The target was a helix-turn-helix protein from Bacillota.

Target sequence: MVLFAQRLKEIRVSQKITQKAVAEFLNIKETSYQHYEYGKREPNYETLFKLCHYFNVSADYLLGLSDDPIIHRKEDTHEQ

Starting antibody Fv, numbered sequentially along each chain: VH: EVQLVQSGAEVKKPGASVKVSCKASGFSLTTGGVHWVRQRPGQGLEWIGWINQHRGKLMFDPKFQGKARITVDASISTAYLELSRLRSDDTAVYYCSRLQLKYWGQGTLVTVSS VL: AVVMTQTPLSLPVTLGQPASISCKSSQSLENSDGDTLLNWFQQRPGQSPKRLIYLASNRDSGVPDRFSGSGSGTDFTLKISRVEAEDLGVYYCWQDSLDSSTFGQGTKLEIK

Predicted structure:
């Protein structure tokens, strides 16, 4: 089962970040961001990529393929 | 899977300092940050503080402000709690934890005896 | 500072009976984004705490469905529909807001 909306909310809350801050990072309206967390909107691949980098989490976590947000990407976590 | 392994028990005298370590197995600690929680003998849980190095955020319960110091060495996936000016009522088990306290270390007993 | 008050502090139960634990906060745990920042934990004797419920009502993976969390604002409840022997221990509520983080005093669940 794809858990994107739930996982996005969980990681944002765990990092103590407001919905407004994430919307500003994505350069979208806060209401458009809220639709991601409410399950009314799904991200395209670029948005998913940006969110994984913004929160420093794996795509596997955000999609529900893993329960641990730890990144398994080789060295990508060191550069940006 | 995810493991948090803490340093061993410590015995200290009043007035000393202690530094407890918490190592995440094979992963960066930057994602969800690290919480520190203590439990004095026969008592409940007390939240000490939280650090998220990725976000540059650091928080303490006011009771521990100036007494506790929390740091992360990301190169070895290890977080630290340092307590200064130890008193006998600082005797407790100290836990590290991640992701809104979903994952917990095994605890480190710090005994402060006069 | 947010004060978290649990009642009762000790809860004797008979196996198979329901149990209910209250947690009240001195301030609303709803943030401006609509998040309800309350969590529930179980600690068995000699063990690290285990998270049961996050964001007021969501069970963690592997937590039996006999556990449920509810409430909003300042009043929250953890329910166990039928207590089993493995449920013995101390239960804590925990709030984790932008500005502070606080545990309740704990509720000891014991068989009588």
């Amino acid at each position: 089962m794809v858990l994107f909306a739930q996982r996005l909310k969980e990681i944002r809350v765990s990092q103590k970040i407001t919905q407004k801050a994430v919307a500003e990072f994505l350069n979208i309206k806060e209401t458009s961001y809220q639709h991601y967390e409410y399950g009314k909107r799904e991200p395209n691949y670029e948005t998913l990529f940006k969110l994984c980098h913004y929160f420093n989490v794996s795509a596997d976590y955000l999609l529900g393929l893993s329960d641990d947000p730890i990144i398994h990407r080789k060295e990508d976590t060191h550069e940006q | 899977e995810v493991q948090l392994v803490q340093s061993g028990a410590e015995v200290k005298k009043p007035g000393a300092s202690v530094k407890v370590s918490c190592k995440a197995s094979g992963f960066s600690l930057t994602t969800g940050g690290v919480h520190w929680v203590r439990q004095r003998p026969g008592q409940g849980l007390e939240w000490i503080g939280w650090i998220n190095q990725h976000r540059g955020k650091l928080m303490f319960d006011p009771k521990f402000q100036g007494k506790a110091r929390i740091t992360v060495d990301a190169s070895i996936s290890t977080a630290y709690l340092e307590l200064s000016r130890l008193r006998s009522d600082d005797t407790a088990v100290y836990y590290c934890s991640r992701l809104q306290l979903k994952y917990w270390g095994q605890g480190t007993l710090v005994t402060v005896s006069s | 500072a947010v004060v978290m008050t649990q009642t009762p502090l000790s809860l004797p139960v008979t196996l198979g009976q329901p149990a209910s634990i209250s947690c009240k906060s001195s301030q609303s745990l709803e943030n401006s984004d609509g998040d309800t920042l309350l969590n529930w934990f179980q600690q068995r004797p000699g063990q690290s705490p285990k998270r049961l419920i996050y964001l007021a009502s969501n069970r963690d993976s592997g937590v039996p469905d006999r556990f449920s969390g509810s409430g909003s604002g300042t009043d929250f409840t953890l329910k166990i529909s039928r207590v089993e022997a493995e449920d013995l221990g101390v239960y804590y509520c925990w709030q984790d807001s932008l500005d502070s983080s606080t545990f309740g005093q704990g509720t000891k669940l014991e068989i009588k």

All structures, and every judgment of whether binding rose, fell or held, were computed rather than measured.

## Variant 1

With heavy W50→D + R98→K + Q100→H in place, the binder was predicted to fall far short of the starting design, the initial reference. Heavy W50 had rested against target Q15 and K16, and heavy Q100 against target S14, while heavy R98 was peripheral. No reliable complex emerged, so the missing tryptophan surface was only one possible cause.

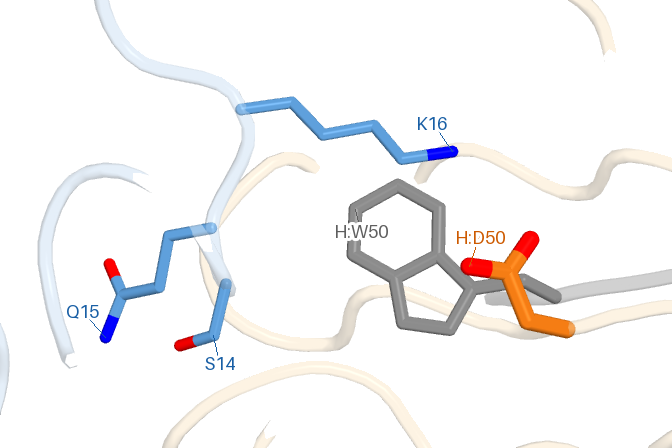
Heavy W50→D beside target S14, Q15 and K16, with the old side chain gray, the new one orange and target residues blue. Throughout, dashed lines are the polar contacts of just the one model drawn; the description keeps to bonds found in a majority of the models.

## Variant 2

Heavy T31→V + heavy R55→S + light D96→N was expected to lower affinity sharply. Heavy T31 and R55 had both hydrogen-bonded to target Q15, and light D96 had formed a salt bridge with target K16. The variant could not be placed with confidence, leaving its new contacts unknown.

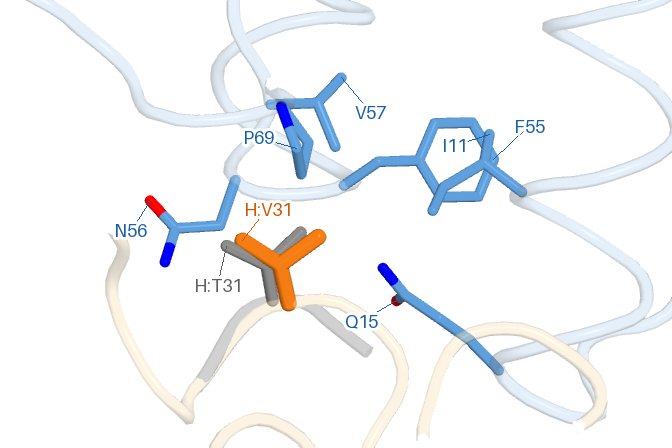
Heavy T31→V near target I11, Q15, N56 and V57.

## Variant 3

The computed effect of heavy T31→P + H54→N + L58→T was a reduction in binding. Heavy P31 lacked threonine's hydrogen bonds to target Q15 and N56, and heavy N54 traded a bond to the target Y54 backbone for one to target N56. Heavy position 58 made no lasting contact. Heavy T30 and K57 also lost hydrogen bonds, suggesting a wider disturbance.

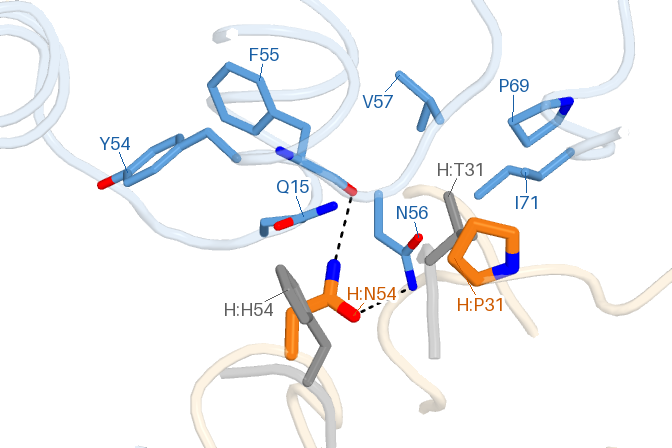
Heavy T31→P + H54→N near target Q15, Y54, N56 and V57.

## Variant 4

Heavy Q100→F + light D33→N appeared detrimental to modelled binding. Phenylalanine added contact with target V13, but neutral asparagine, though hydrogen-bonded to target Q19, could not keep aspartate's salt bridge with target R12. That loss may have outweighed the added packing.

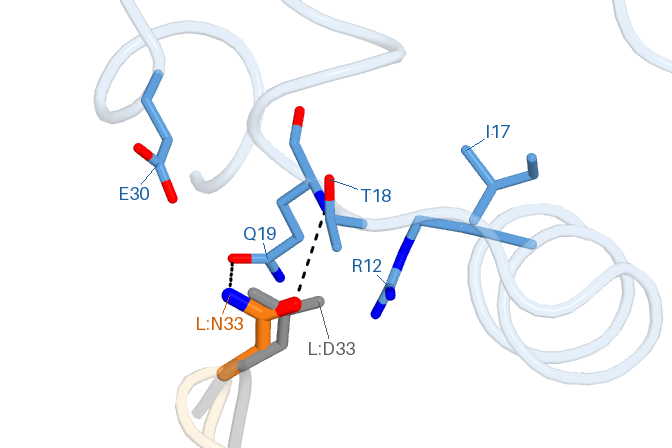
Light D33→N beside target R12, T18 and Q19.

## Variant 5

After heavy K57→Y + heavy Q100→K + light G34→E, the complex was predicted to form much less readily. Heavy K57 had hydrogen-bonded to the target K16 backbone, heavy Q100 had touched target S14, and light G34 had no stable partner. Without a trustworthy model of the variant, the cause stayed unresolved.

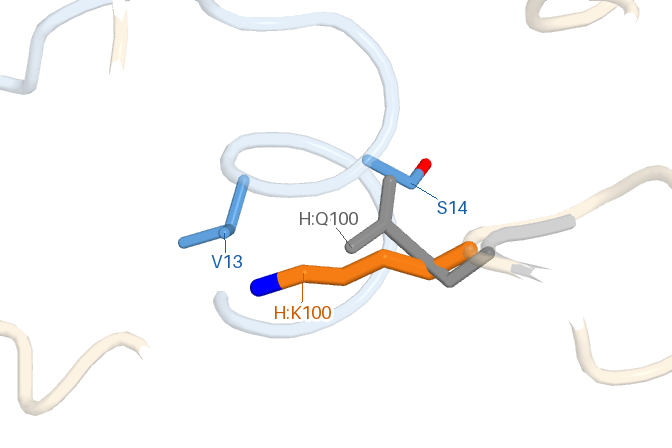
Heavy Q100→K beside target V13 and S14.

## Variant 6

Carrying heavy F27→V + heavy R55→K + light S97→T, the binder was predicted to underperform the reference. Heavy K55 still reached target I17 and Y54 but lost arginine's packing and hydrogen bond with target Q15. The smaller heavy V27 gave up target H72, while light T97 kept its backbone bond to target K16. Either heavy substitution could have been responsible.

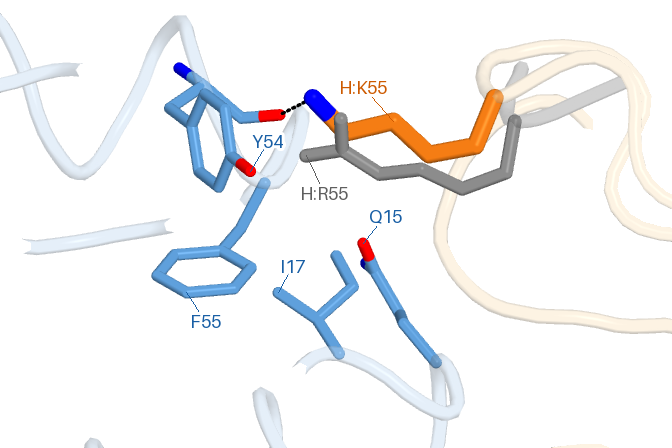
Heavy R55→K among target Q15, I17, Y54 and F55.

## Variant 7

Heavy Q100→L + light D96→W was expected to raise affinity, and this variant became the reference. Leucine retained contact with target S14 and extended to target V13. Tryptophan surrendered the salt bridge with target K16 but lay against that lysine and target V13, hydrogen-bonding to the valine's backbone. Together they plausibly buried enough nonpolar surface on this helix to offset the lost charge pair. Light R51 also gained a salt bridge with target E10.

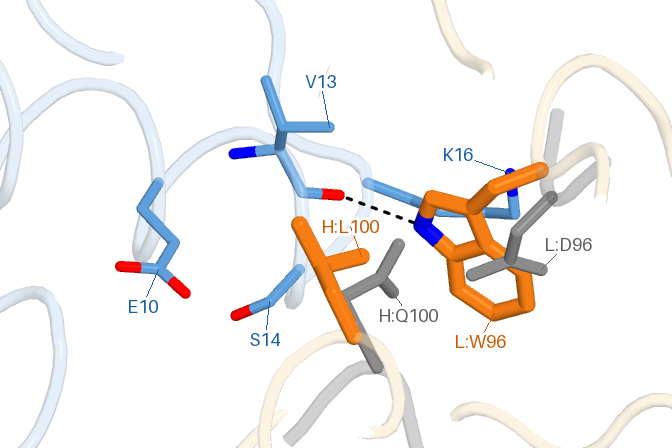
Light D96→W + heavy Q100→L around target E10, V13, S14 and K16.

## Variant 8

Judged against the new reference, the predicted effect of heavy S28→N + light L55→I was neutral. Isoleucine, similar to leucine in size and hydrophobicity, preserved contact with target K9 and V13. Heavy position 28 loosened its contact with target I70 as heavy F27 picked one up. Neither substitution was kept.

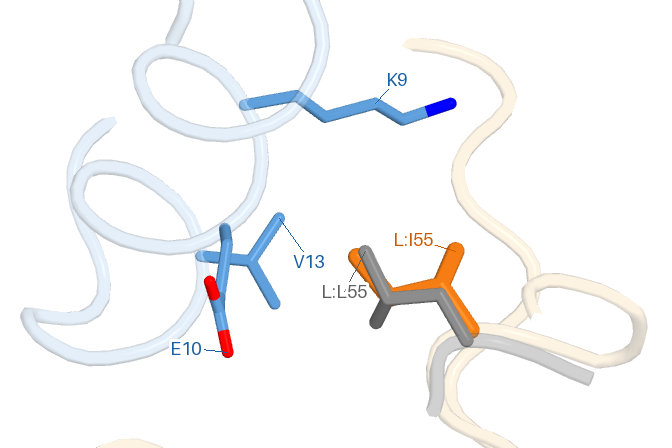
Light L55→I beside target K9, E10 and V13.

## Variant 9

Heavy H54→N + L100→P appeared severely detrimental to computed binding. Asparagine lost histidine's hydrogen bond to the target Y54 backbone, as in variant 3. Proline kept target S14 but no longer covered target V13, and heavy R55 lost some packing too. Both substitutions may therefore have contributed.

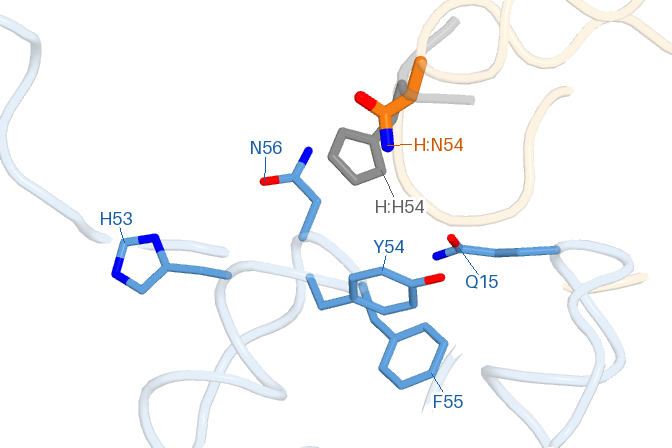
Heavy H54→N near target Y54, F55 and N56.

## Variant 10

With heavy T31→G + heavy R55→F + light L98→E, the complex was predicted to form more readily, and all three entered the reference. Phenylalanine gave up arginine's hydrogen bonds but nestled against target Q15, I17, Y54 and F55, a largely hydrophobic patch suited to a ring. Heavy N52 gained a hydrogen bond to target Q15. Heavy G31 and light E98 only grazed the target, losing bonds to target N56 and K16 respectively. No single substitution could be credited.

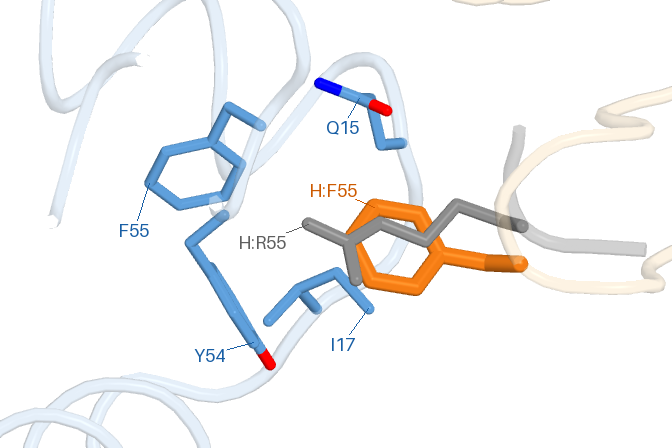
Heavy R55→F among target Q15, I17, Y54 and F55.

## Variant 11

With heavy S28→A + light S97→R in place, the binder roughly matched the reference in predicted binding. Heavy position 28 stayed marginal to target I70. Light R97 lost serine's backbone hydrogen bond to target K16, perhaps balanced by a new salt bridge between heavy R98 and target D68. The reference was unchanged.

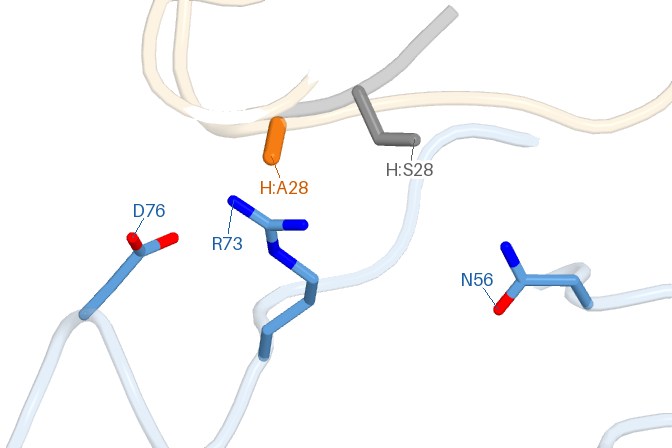
Heavy S28→A with target N56, R73 and D76.

## Variant 12

Light D33→L + L55→N was expected to lower affinity greatly. Light L33 touched only target T18, forfeiting the salt bridge with target R12 and the bond to the target Q19 backbone. Light N55 merely brushed target K9 and V13, where leucine had fitted closely. The chemistry seemed mismatched twice: a hydrocarbon replaced a charge partner, and an amide replaced nonpolar packing.

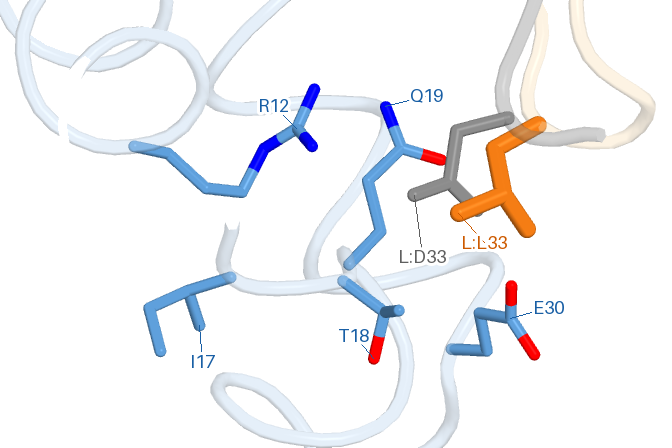
Light D33→L beside target R12, T18 and Q19.

## Variant 13

The computed effect of heavy F55→R + L100→Q, both returns to starting residues, was a large reduction in binding. Arginine recovered its hydrogen bonds to target Q15 and Y54 but left target F55. Glutamine bonded to the target E10 backbone, yet both it and light L55 lost target V13. Polar contacts apparently did not make up for the lost packing here.

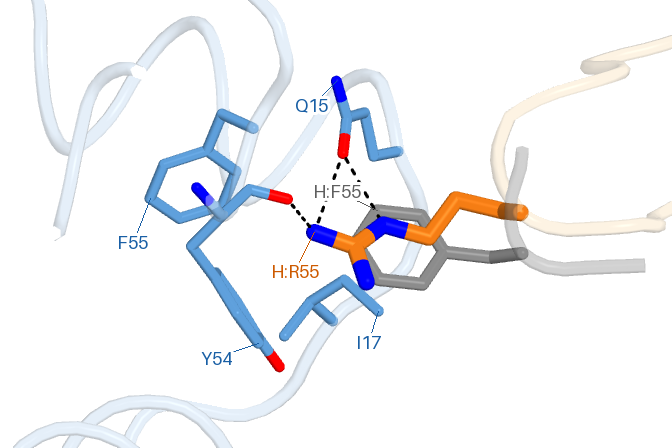
Heavy F55→R among target Q15, I17, Y54 and F55.

## Variant 14

Heavy T30→S + light D33→L appeared strongly detrimental to predicted binding. Serine preserved threonine's hydrogen bond to target N56, whereas leucine touched target Q19 but again lost the bonds to its backbone and to target R12. Because the heavy substitution was so conservative, the missing aspartate was the likelier cause.

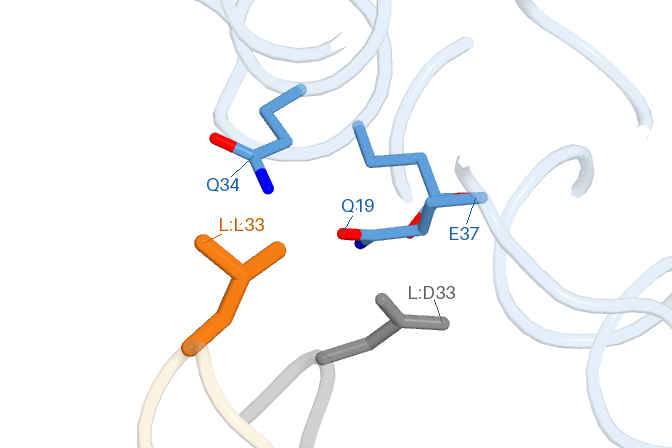
Light D33→L near target Q19, Q34 and E37, with the old binder overlaid on the new pose.

## Variant 15

After heavy G32→L + F55→R, the complex was predicted to form more readily, making this the reference. Heavy position 32 shifted its faint contacts from target S14 and Q15 to target I11 and V57. Arginine again exchanged contact with target F55 for hydrogen bonds to target Q15 and Y54, while heavy H54, K57 and L100 gained contacts.

Since the same arginine had accompanied a steep decline in variant 13, heavy L100→Q was probably at fault there, although heavy L32 may have changed which residue suited heavy position 55.

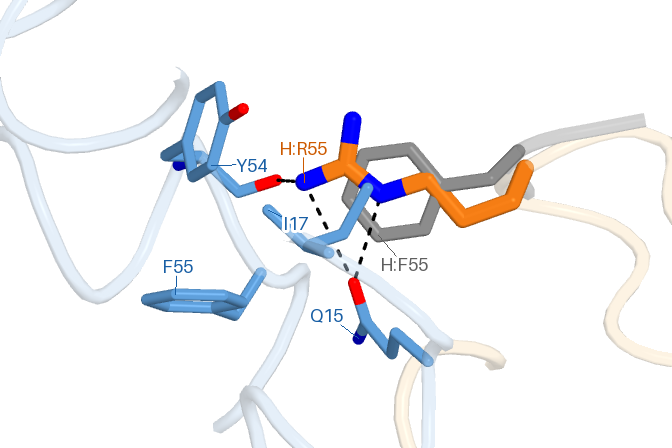
Heavy F55→R beside target Q15, I17, Y54 and F55.

## Variant 16

Bearing heavy L99→K + light Y54→K, the binder was predicted to underperform the reference by a wide margin. Light K54 replaced tyrosine's packing against target E10 with a salt bridge. Heavy K99, however, kept only target Y61 of leucine's partners, losing target E10 and I11 and bringing a positive charge near target R7. Repulsion and lost packing probably outweighed the new charge pair.

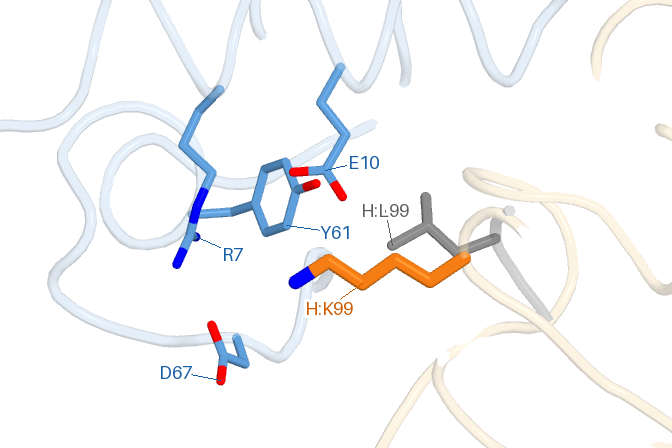
Heavy L99→K near target R7, E10, Y61 and D67, with the old binder overlaid on the new pose.

## What the predictions favored

The best design was variant 15, predicted to bind far better than the start. It carried heavy T31→G + G32→L + Q100→L and light D96→W + L98→E, with heavy position 55 back at arginine.

Final sequence: VH: EVQLVQSGAEVKKPGASVKVSCKASGFSLTGLGVHWVRQRPGQGLEWIGWINQHRGKLMFDPKFQGKARITVDASISTAYLELSRLRSDDTAVYYCSRLLLKYWGQGTLVTVSS VL: AVVMTQTPLSLPVTLGQPASISCKSSQSLENSDGDTLLNWFQQRPGQSPKRLIYLASNRDSGVPDRFSGSGSGTDFTLKISRVEAEDLGVYYCWQWSEDSSTFGQGTKLEIK

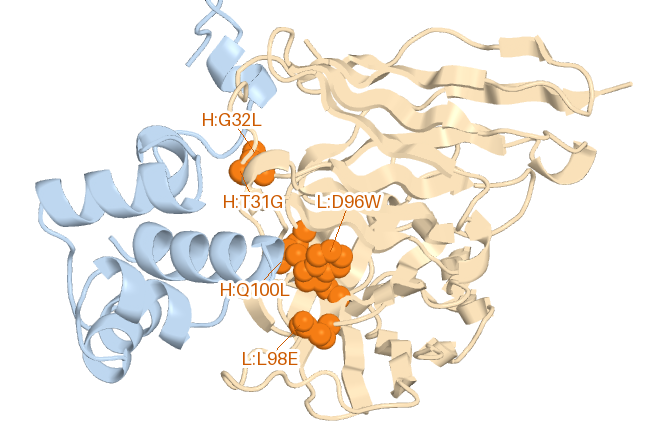
The final complex, with the target pale blue, the binder pale orange and side chains differing from the start as orange spheres.

Because substitutions always came in groups, preferences at single positions remained inferences. Along target E10 to K16, the predictions favored hydrophobic side chains: leucine at heavy 99 and 100, tryptophan at light 96 and heavy 50, and leucine or isoleucine at light 55. Complementary charges bordered them, with light D33 and D35 pairing with target R12, light D35 also with target K9, and light R51 with target E10.

Around target Q15 and Y54 to N56, they favored hydrogen bonds from heavy T30, the heavy G31 backbone, and heavy H54 and K57. Heavy 55 suited a large side chain with a flat face, either arginine or phenylalanine.

The changes to avoid, by these predictions, were removing the negative charge at light 33, replacing heavy H54 with asparagine, placing proline at heavy 31 or 100, and introducing lysine at heavy 99 or polar side chains at heavy 100.